Nanobody against a DUF3168 domain-containing protein from Actinomycetaceae: what each mutation does at the interface

The target is a DUF3168 domain-containing protein from Actinomycetaceae, and the binder is a nanobody of 123 residues. Both are numbered sequentially along the chain shown, so the nanobody positions don't follow an antibody numbering scheme.

Target sequence: MTPEEILIKALADGLRLRVSGDVPATRPDAFVTVERTGGAQTRFLDHGTYAVQVWAKSRANAGKLAQTVASYITNQLPTENAHIGRSTVESLYHFPDPDSPLERYQLTVSAVITLS

Starting nanobody: QVQLVESGGGLAQAGGSLRLSCAASGRLSAFFLFAWFRQPPGKEREFVAAGETSSDITYYADSVKGRFTISRDNAKNTVYLQMNSLKPEDTAVYYCAASYNDRYGNEEAYRYWGQGTQVTVSS

Computed backbone of the complex, before any changes:
Amino acid sequence: MTPEEILIKALADGLRLRVSGDVPATRPDAFVTVERTGGAQTRFLDHGTYAVQVWAKSRANAGKLAQTVASYITNQLPTENAHIGRSTVESLYHFPDPDSPLERYQLTVSAVITLS
Amino acid sequence: QVQLVESGGGLAQAGGSLRLSCAASGRLSAFFLFAWFRQPPGKEREFVAAGETSSDITYYADSVKGRFTISRDNAKNTVYLQMNSLKPEDTAVYYCAASYNDRYGNEEAYRYWGQGTQVTVSS
């Protein structure tokens, strides 16, 4: 599994939501997308930066959900996932998509993930 | 690791009351929802009640609406279920659960679960 795939699986397991790399063809009322946007690799570790987008039907729900997603990433993600050594939320902001009926927030996440 | 511990179960008479408590090891505000589920003897686990952590919005199964009240004390990191007008069909193991998302009626949406507390209502 790639570091991005490891992060996707870990977030899906913890959040109990649909989490994917691409926007799903059939969109649930709330879901999360993950894209690695940068970062470096060493021999044993990936030091990636990720765009984690939180989608919901209303701005209020998307914002609340983004806060609880940030809480999971900050407090529980590395303790509950053996391949994730560290994770931090660097930013959280409203990130609307004018071409979508859903509302969206974006988290910028730094994560250290083991390479096997 | 988040831990949830239920207490306050026991034996009650029909028409009586019980109050269940659920102590969380972390802050309630880390979650979107807290909920109570129950498993009657020989049946699947079913939704009872849920509350949002950041508002007063609550949700109830039709079978308990008007009789049961979910509440919380954020300072104590504790969630409550006040059960009034108890009926024999309320006999079940009651579980506390926490979720990072807003899917209140779906047990698959809940990341953390307590061990359960038995409630028995005699006629």

All the structures and binding outcomes here are computed from predicted interfaces; nobody has measured them, so whether any of these designs binds is unknown.

In the starting model, the nanobody sits on helical target residues 13-15 and 61-80 and the loop residues R16 and L17. CDR3 does most of the work. Its Y100 packs on target L15, T68 and Y72, and its backbone hydrogen-bonds to T68. The N101 side chain hydrogen-bonds to the backbone of L15 and R16, and the R103 side chain to the backbone of R16. R111 forms a salt bridge with E80, though it also lies near the like-charged R16, and Y112 hydrogen-bonds to E80. From CDR1, F32 packs on K64, L65 and T68; from CDR2, E52 forms a salt bridge with K64.

Each round mutates the parent sequence, meaning the best design so far. A round's mutations are kept only if the prediction improves.

Round 1 makes F32Y/D102G. Predicted affinity falls sharply, and the parent sequence stays. F32 packs on target K64, L65 and T68, while D102 has only slight contact with N61. The variant gets no reliable placement, so there are no new contacts to read. One possible reason is that tyrosine brings a polar hydroxyl into a largely greasy contact.

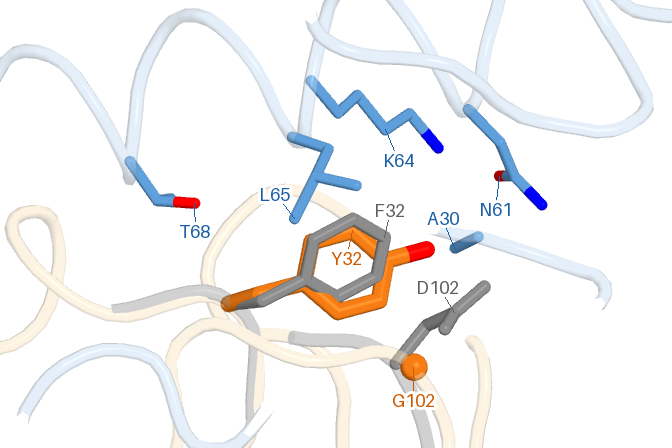
Close-up of F32Y and D102G near target A30, N61, K64, L65 and T68, modelled on the parent's pose, with the old side chains gray, the new ones orange and the target's residues blue. Throughout, dashed lines are the polar contacts of just the one model drawn; the text follows the consensus of the predictions, so the two can differ.

Round 2 tries S54Y/Y100T/R103V/A109V. Predicted binding is strongly reduced, so none of these is kept. Y100 and R103 hold target T68 and R16 in the parent sequence; S54 and A109 touch the target only lightly. The new pose can't be trusted. Threonine is much smaller than tyrosine and valine can't hydrogen-bond through its side chain, which probably weakens both anchors.

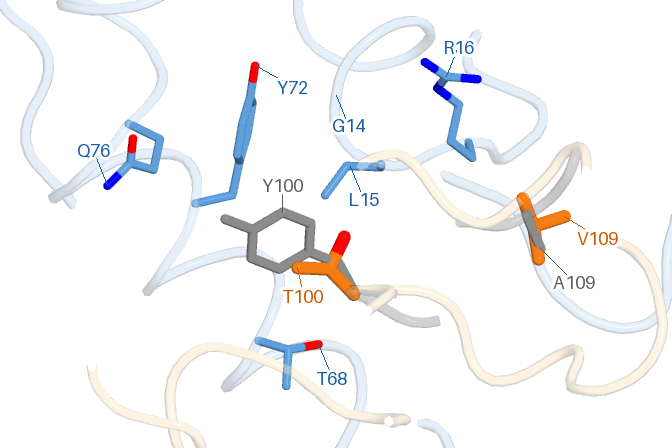
Close-up of Y100T and A109V, modelled on the parent's pose, with target G14, L15, R16, T68, Y72 and Q76.

Round 3 combines F31N/Y100W/E108R. The fourth mutation is Y110N. Predicted affinity drops by a large margin, and the parent sequence is unchanged. Y100 is the main contact here; F31 only brushes target T68, and E108 and Y110 lie at the edge of R16. The model finds no dependable pose. E108R sets a positive charge near the positive R16, a likely source of repulsion, but the round can't separate that from the bulkier tryptophan.

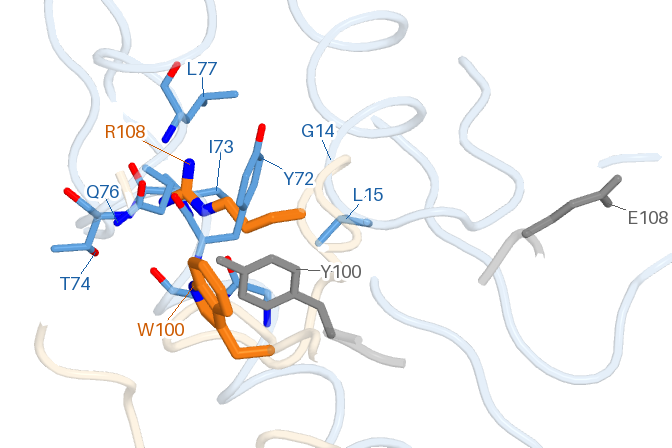
Close-up of Y100W and E108R, modelled on the parent's pose, with target G14, L15, V69, A70, Y72, I73, T74, Q76 and L77.

Round 4 carries F31M/Y100H/D102R/R103I. Predicted binding is much worse, and the next round returns to the same parent. Y100 loses its tyrosine ring to a smaller, more polar one, and R103, which held the backbone of target R16, becomes isoleucine. Isoleucine's side chain can't make that hydrogen bond, which may be part of the problem. The interface itself isn't confidently predicted.

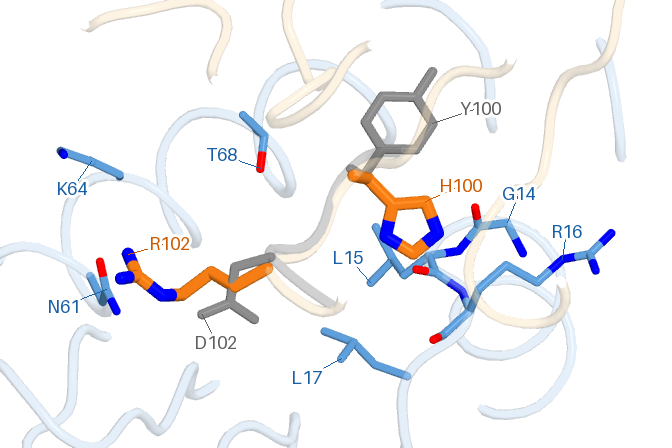
Close-up of Y100H and D102R, modelled on the parent's pose, with target G14, L15, R16, L17, N61, K64 and T68.

Round 5 is F32D/Y100F/D102L/A109Y. Predicted affinity falls steeply, and the parent sequence stands. Y100F removes only a hydroxyl, but F32D swaps a greasy ring for a small charged group where the parent packs on target K64, L65 and T68. That loss of packing is a plausible cause, though with four mutations and no trustworthy pose it can't be isolated.

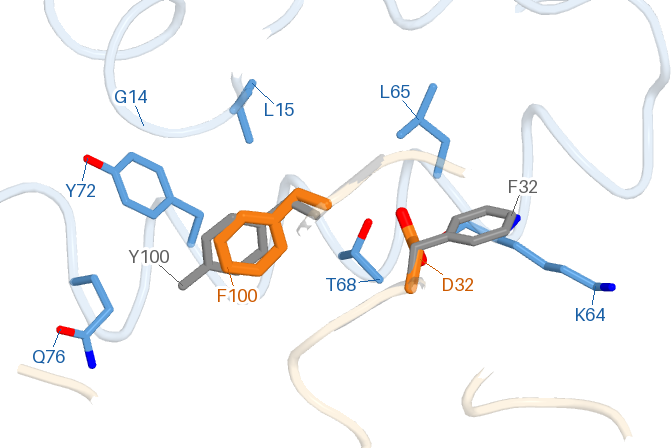
Close-up of Y100F and F32D, modelled on the parent's pose, with target G14, L15, K64, L65, T68, Y72 and Q76.

Round 6 pairs Y100D with R111T. Predicted binding is far weaker, so both are dropped. Y100 covers target L15, T68 and Y72, and R111 bridges to E80. Aspartate has no ring to pack with, and threonine has no charge to pair with E80, so both ends of the CDR3 contact probably suffer. No firm pose comes out of the model.

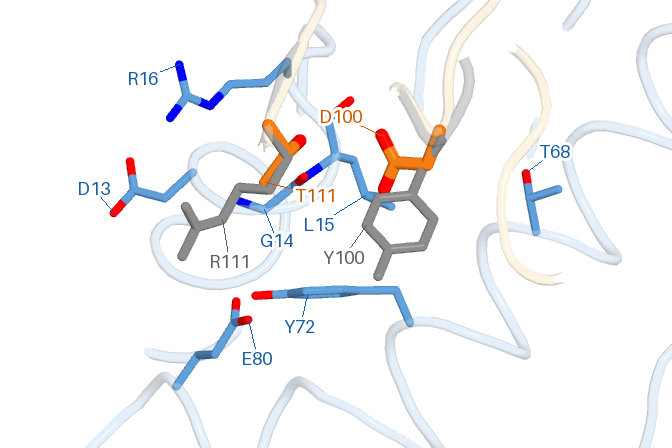
Close-up of Y100D and R111T, modelled on the parent's pose, with target D13, G14, L15, R16, T68, Y72 and E80.

Round 7 tests S54F/R111F. Predicted affinity again declines heavily, leaving the parent sequence in place. S54 makes only light contact with target K64, whereas R111 packs on G14 and R16 and pairs with E80. Phenylalanine is uncharged, so it can't replace that salt bridge, the likelier weak point of the pair. The predicted arrangement is unreliable.

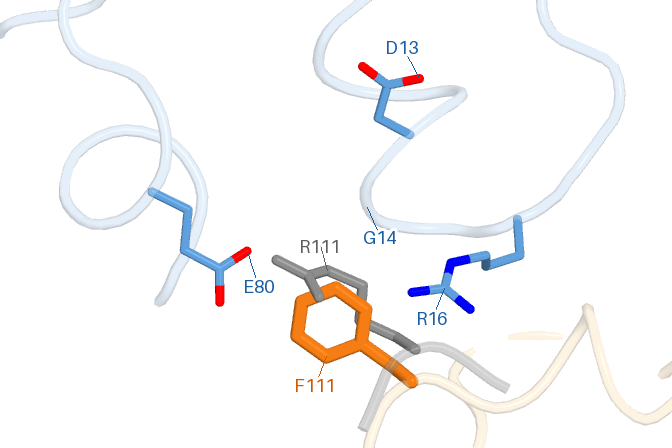
Close-up of R111F with target D13, G14, R16 and E80.

Round 8 changes CDR2 alone, with S54K/S55G. Predicted binding is greatly reduced, and the parent sequence remains. S54 lies beside target K64, while S55 has no lasting contact. Lysine at 54 puts two positive charges near each other, which probably disfavors the approach. The model offers no settled pose to check this against.

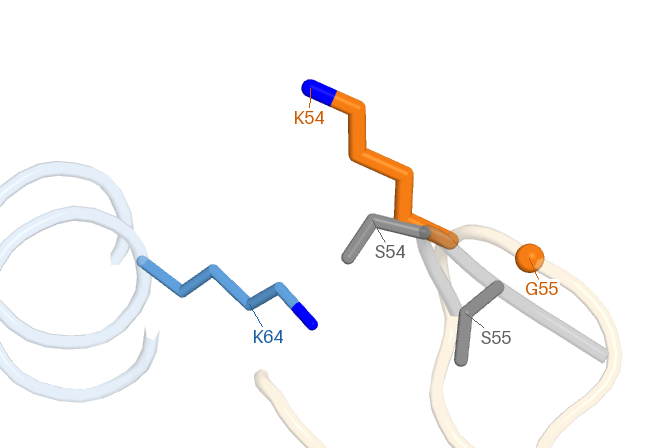
Close-up of S54K and S55G near target K64, modelled on the parent's pose.

Round 9 has Y100I/D102E. Predicted affinity is far lower, and neither mutation is carried forward. D102E keeps the negative charge near target N61 and only lengthens the side chain. Y100I is the larger change: isoleucine is greasy but lacks the aromatic ring that lies against L15, T68 and Y72, which may be why the pose is no longer predicted with confidence.

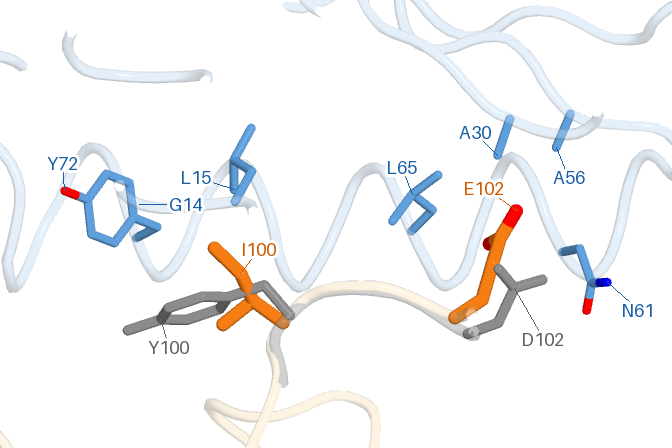
Close-up of Y100I and D102E, modelled on the parent's pose, with target G14, L15, A30, A56, N61, L65 and Y72.

Round 10 brings Y100A/R111Y. Predicted binding worsens markedly, and the parent sequence is kept. Alanine removes nearly all of the side chain that packs on target L15, T68 and Y72, and tyrosine at 111 has no positive charge for E80. Either loss could matter, and the uncertain pose doesn't say which weighs more.

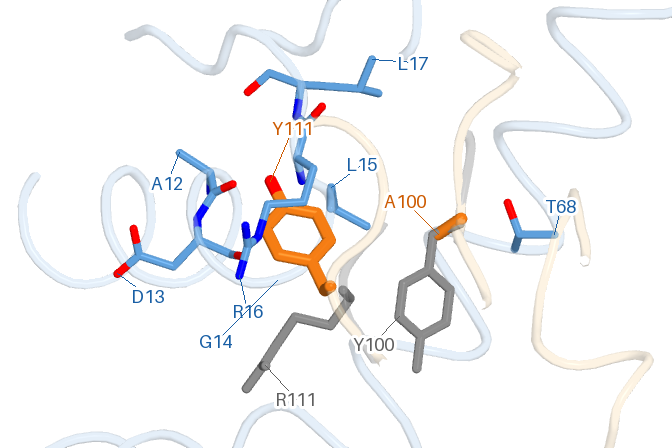
Close-up of R111Y and Y100A, modelled on the parent's pose, with target A12, D13, G14, L15, R16, L17 and T68.

Round 11 introduces N101T/N106D. Predicted affinity rises, and this variant becomes the parent sequence. T101 still packs on target L17 but loses the side-chain hydrogen bonds to the backbone of L15 and R16. N106 has no steady contact before or after. Elsewhere, E52 gives up its salt bridge with K64, while T53 hydrogen-bonds to K64, S54 packs on it, and the E108 backbone hydrogen-bonds to R16. The gains may outweigh the losses, but the contacts don't settle it.

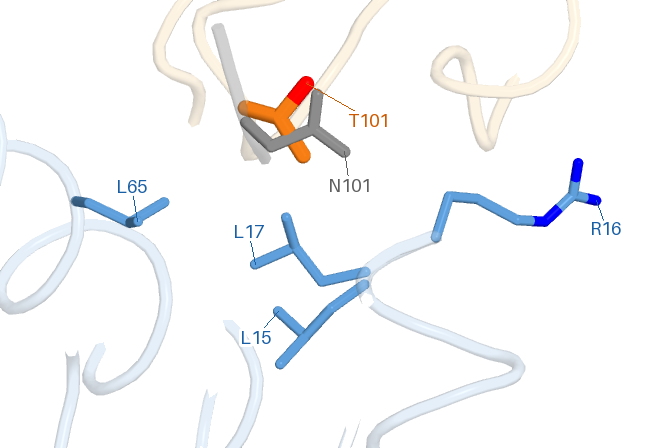
Close-up of N101T with target L15, R16, L17 and L65.

Round 12 applies Y100N/A109E/Y110D/Y112V to the new parent. Predicted binding is sharply reduced, so the round 11 sequence stays. Y100 and Y112 are the substantial contacts, the latter packing on and hydrogen-bonding to target E80. Valine's side chain can't form that bond, and asparagine is smaller than tyrosine and has no ring. Both changes probably thin out the interface, which the model no longer places reliably.

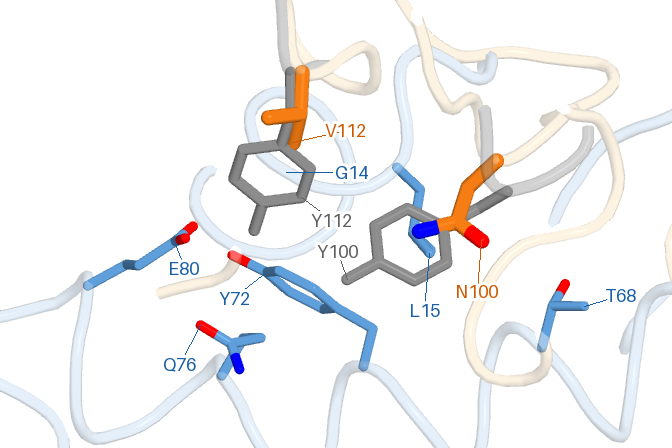
Close-up of Y100N and Y112V, modelled on the parent's pose, with target G14, L15, T68, Y72, Q76 and E80.

Round 13 uses A30K/F32Y/R103K/A109G. Predicted affinity falls far below the parent's, and nothing is kept. F32Y returns in new company, against target K64 and L65. R103K keeps the positive charge that sits by R16, so charge loss isn't the explanation there. A30K replaces a tiny residue near T68 and S71 with a long charged one, and crowding is possible. No clear pose supports one cause over another.

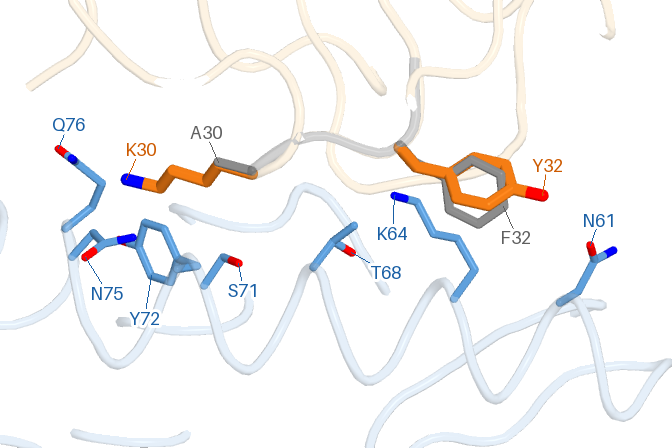
Close-up of F32Y and A30K, modelled on the parent's pose, with target N61, K64, T68, S71, Y72, N75 and Q76.

Round 14 contains S54R/Y100R/Y110R/Y112I. Predicted binding is very much poorer, and the parent sequence holds. Three new arginines arrive, with 54 beside target K64 and 110 beside R16. Like charges repel, so this is a reasonable suspect, alongside the loss of two tyrosines. The resulting pose is not dependable.

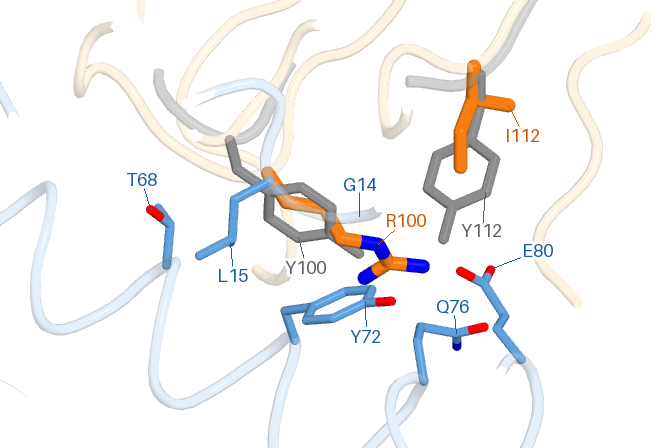
Close-up of Y100R and Y112I, modelled on the parent's pose, with target G14, L15, T68, Y72, Q76 and E80.

Round 15 makes F32L/S54N. Predicted affinity drops severely, and the parent sequence is retained. This time the contacts remain readable: L32 packs on target K64, L65 and T68, N54 still packs on K64, and the Q1 backbone gains a hydrogen bond to Q76. Only the T53 hydrogen bond to K64 disappears. That seems too little to explain so large a fall, so the contacts leave it open.

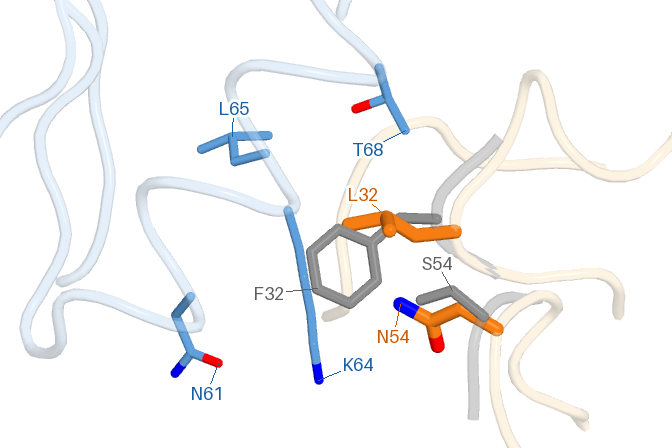
Close-up of F32L and S54N with target N61, K64, L65 and T68.

Round 16 joins F34M/S54L/T101N/E107S. Predicted binding is improved, and all four mutations enter the parent sequence. N101 regains its side-chain hydrogen bonds to the backbone of target L15 and R16 while still packing on L17. L54 packs on K64, as S54 did, and E52 recovers its salt bridge with K64 as T53 loses its hydrogen bond. Positions 34 and 107 have no steady contact. Leucine's larger greasy surface may suit the carbon chain of K64, but no variant isolates it.

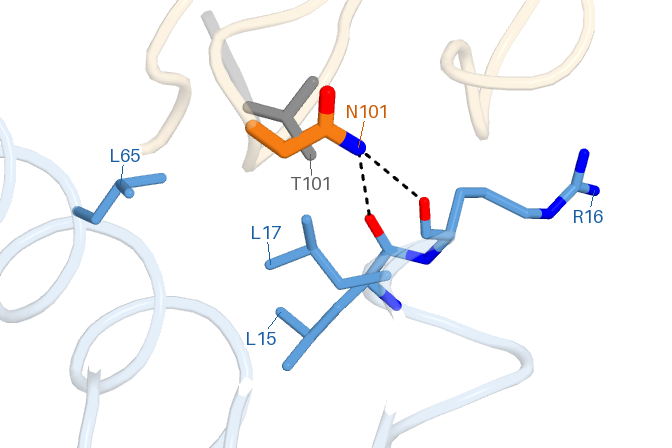
Close-up of T101N with target L15, R16, L17 and L65.

Round 17 places A109W/Y110Q in this newer parent. Predicted affinity plunges, so neither is adopted. A109 lies lightly against target L15 and R16, and the Y110 backbone hydrogen-bonds to R16. Tryptophan is far larger than alanine and may crowd this spot. The pose is too uncertain to confirm that.

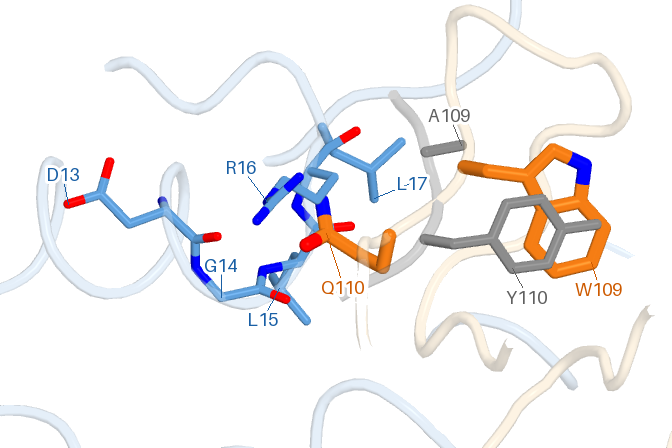
Close-up of Y110Q and A109W, modelled on the parent's pose, with target D13, G14, L15, R16 and L17.

Round 18 sets F32I/Y100L/N101E/A109V. Predicted binding is heavily reduced, and the parent sequence is unchanged. Both aromatic anchors become aliphatic, and N101, which hydrogen-bonds to the backbone of target L15 and R16, becomes a longer, charged residue. Losing two rings at once probably costs packing against L65 and Y72, but the model gives no reliable pose and the mutations can't be separated.

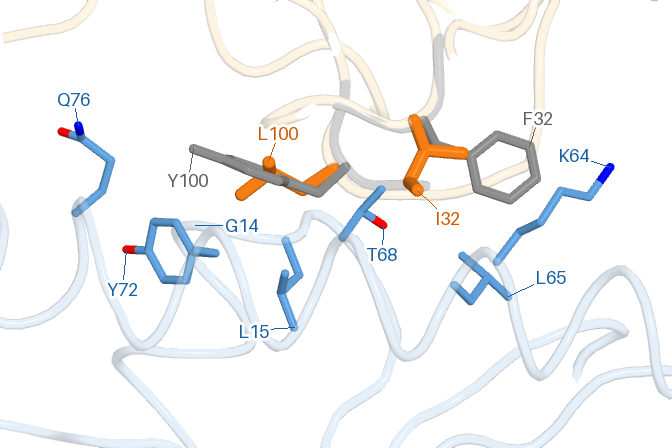
Close-up of Y100L and F32I, modelled on the parent's pose, with target G14, L15, K64, L65, T68, Y72 and Q76.

The best design overall is the round 16 sequence, which differs from the start by F34M, S54L, N106D and E107S. Its predicted affinity is far better than the starting design's, and its interface is predicted with confidence.

Final nanobody: QVQLVESGGGLAQAGGSLRLSCAASGRLSAFFLMAWFRQPPGKEREFVAAGETLSDITYYADSVKGRFTISRDNAKNTVYLQMNSLKPEDTAVYYCAASYNDRYGDSEAYRYWGQGTQVTVSS

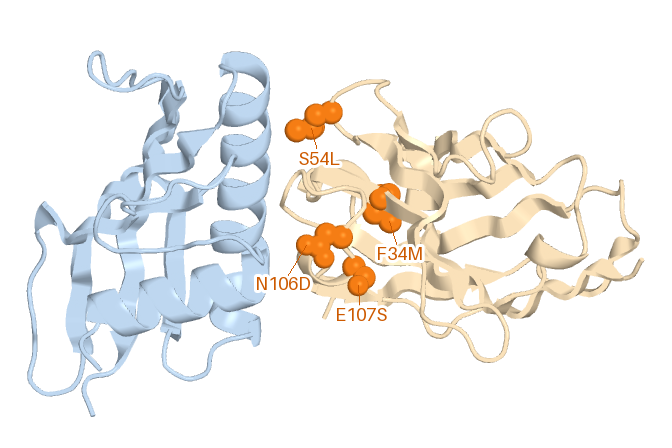
The whole final complex, with the target pale blue, the binder pale orange and the side chains that differ from the start shown as orange spheres.

So what does this target want from a binder? The predictions favor an aromatic anchor at binder position 100, over target L15, T68 and Y72. Every replacement of Y100 falls badly, even phenylalanine and tryptophan, though always alongside other mutations. F32 is similar: tyrosine, aspartate, leucine and isoleucine all accompany large drops.

Around target E80, the predictions favor keeping R111 for its charge and Y112 for its hydrogen bond. At target R16, keep R103, since valine, isoleucine and lysine all appear in failing combinations. N101 is more forgiving: threonine appears in one improved round and asparagine in the next, while glutamate appears in a poor one.

Near target K64, E52 offers a matching negative charge, and leucine at 54 is part of the best design. Lysine and arginine there go with large losses, as do the aromatics and asparagine. Avoid adding positive charge near K64 or R16, and leave A109 alone, since every substitution tried there sits in a failing round. Most of these lessons come from combined mutations, so single changes would be the way to test them.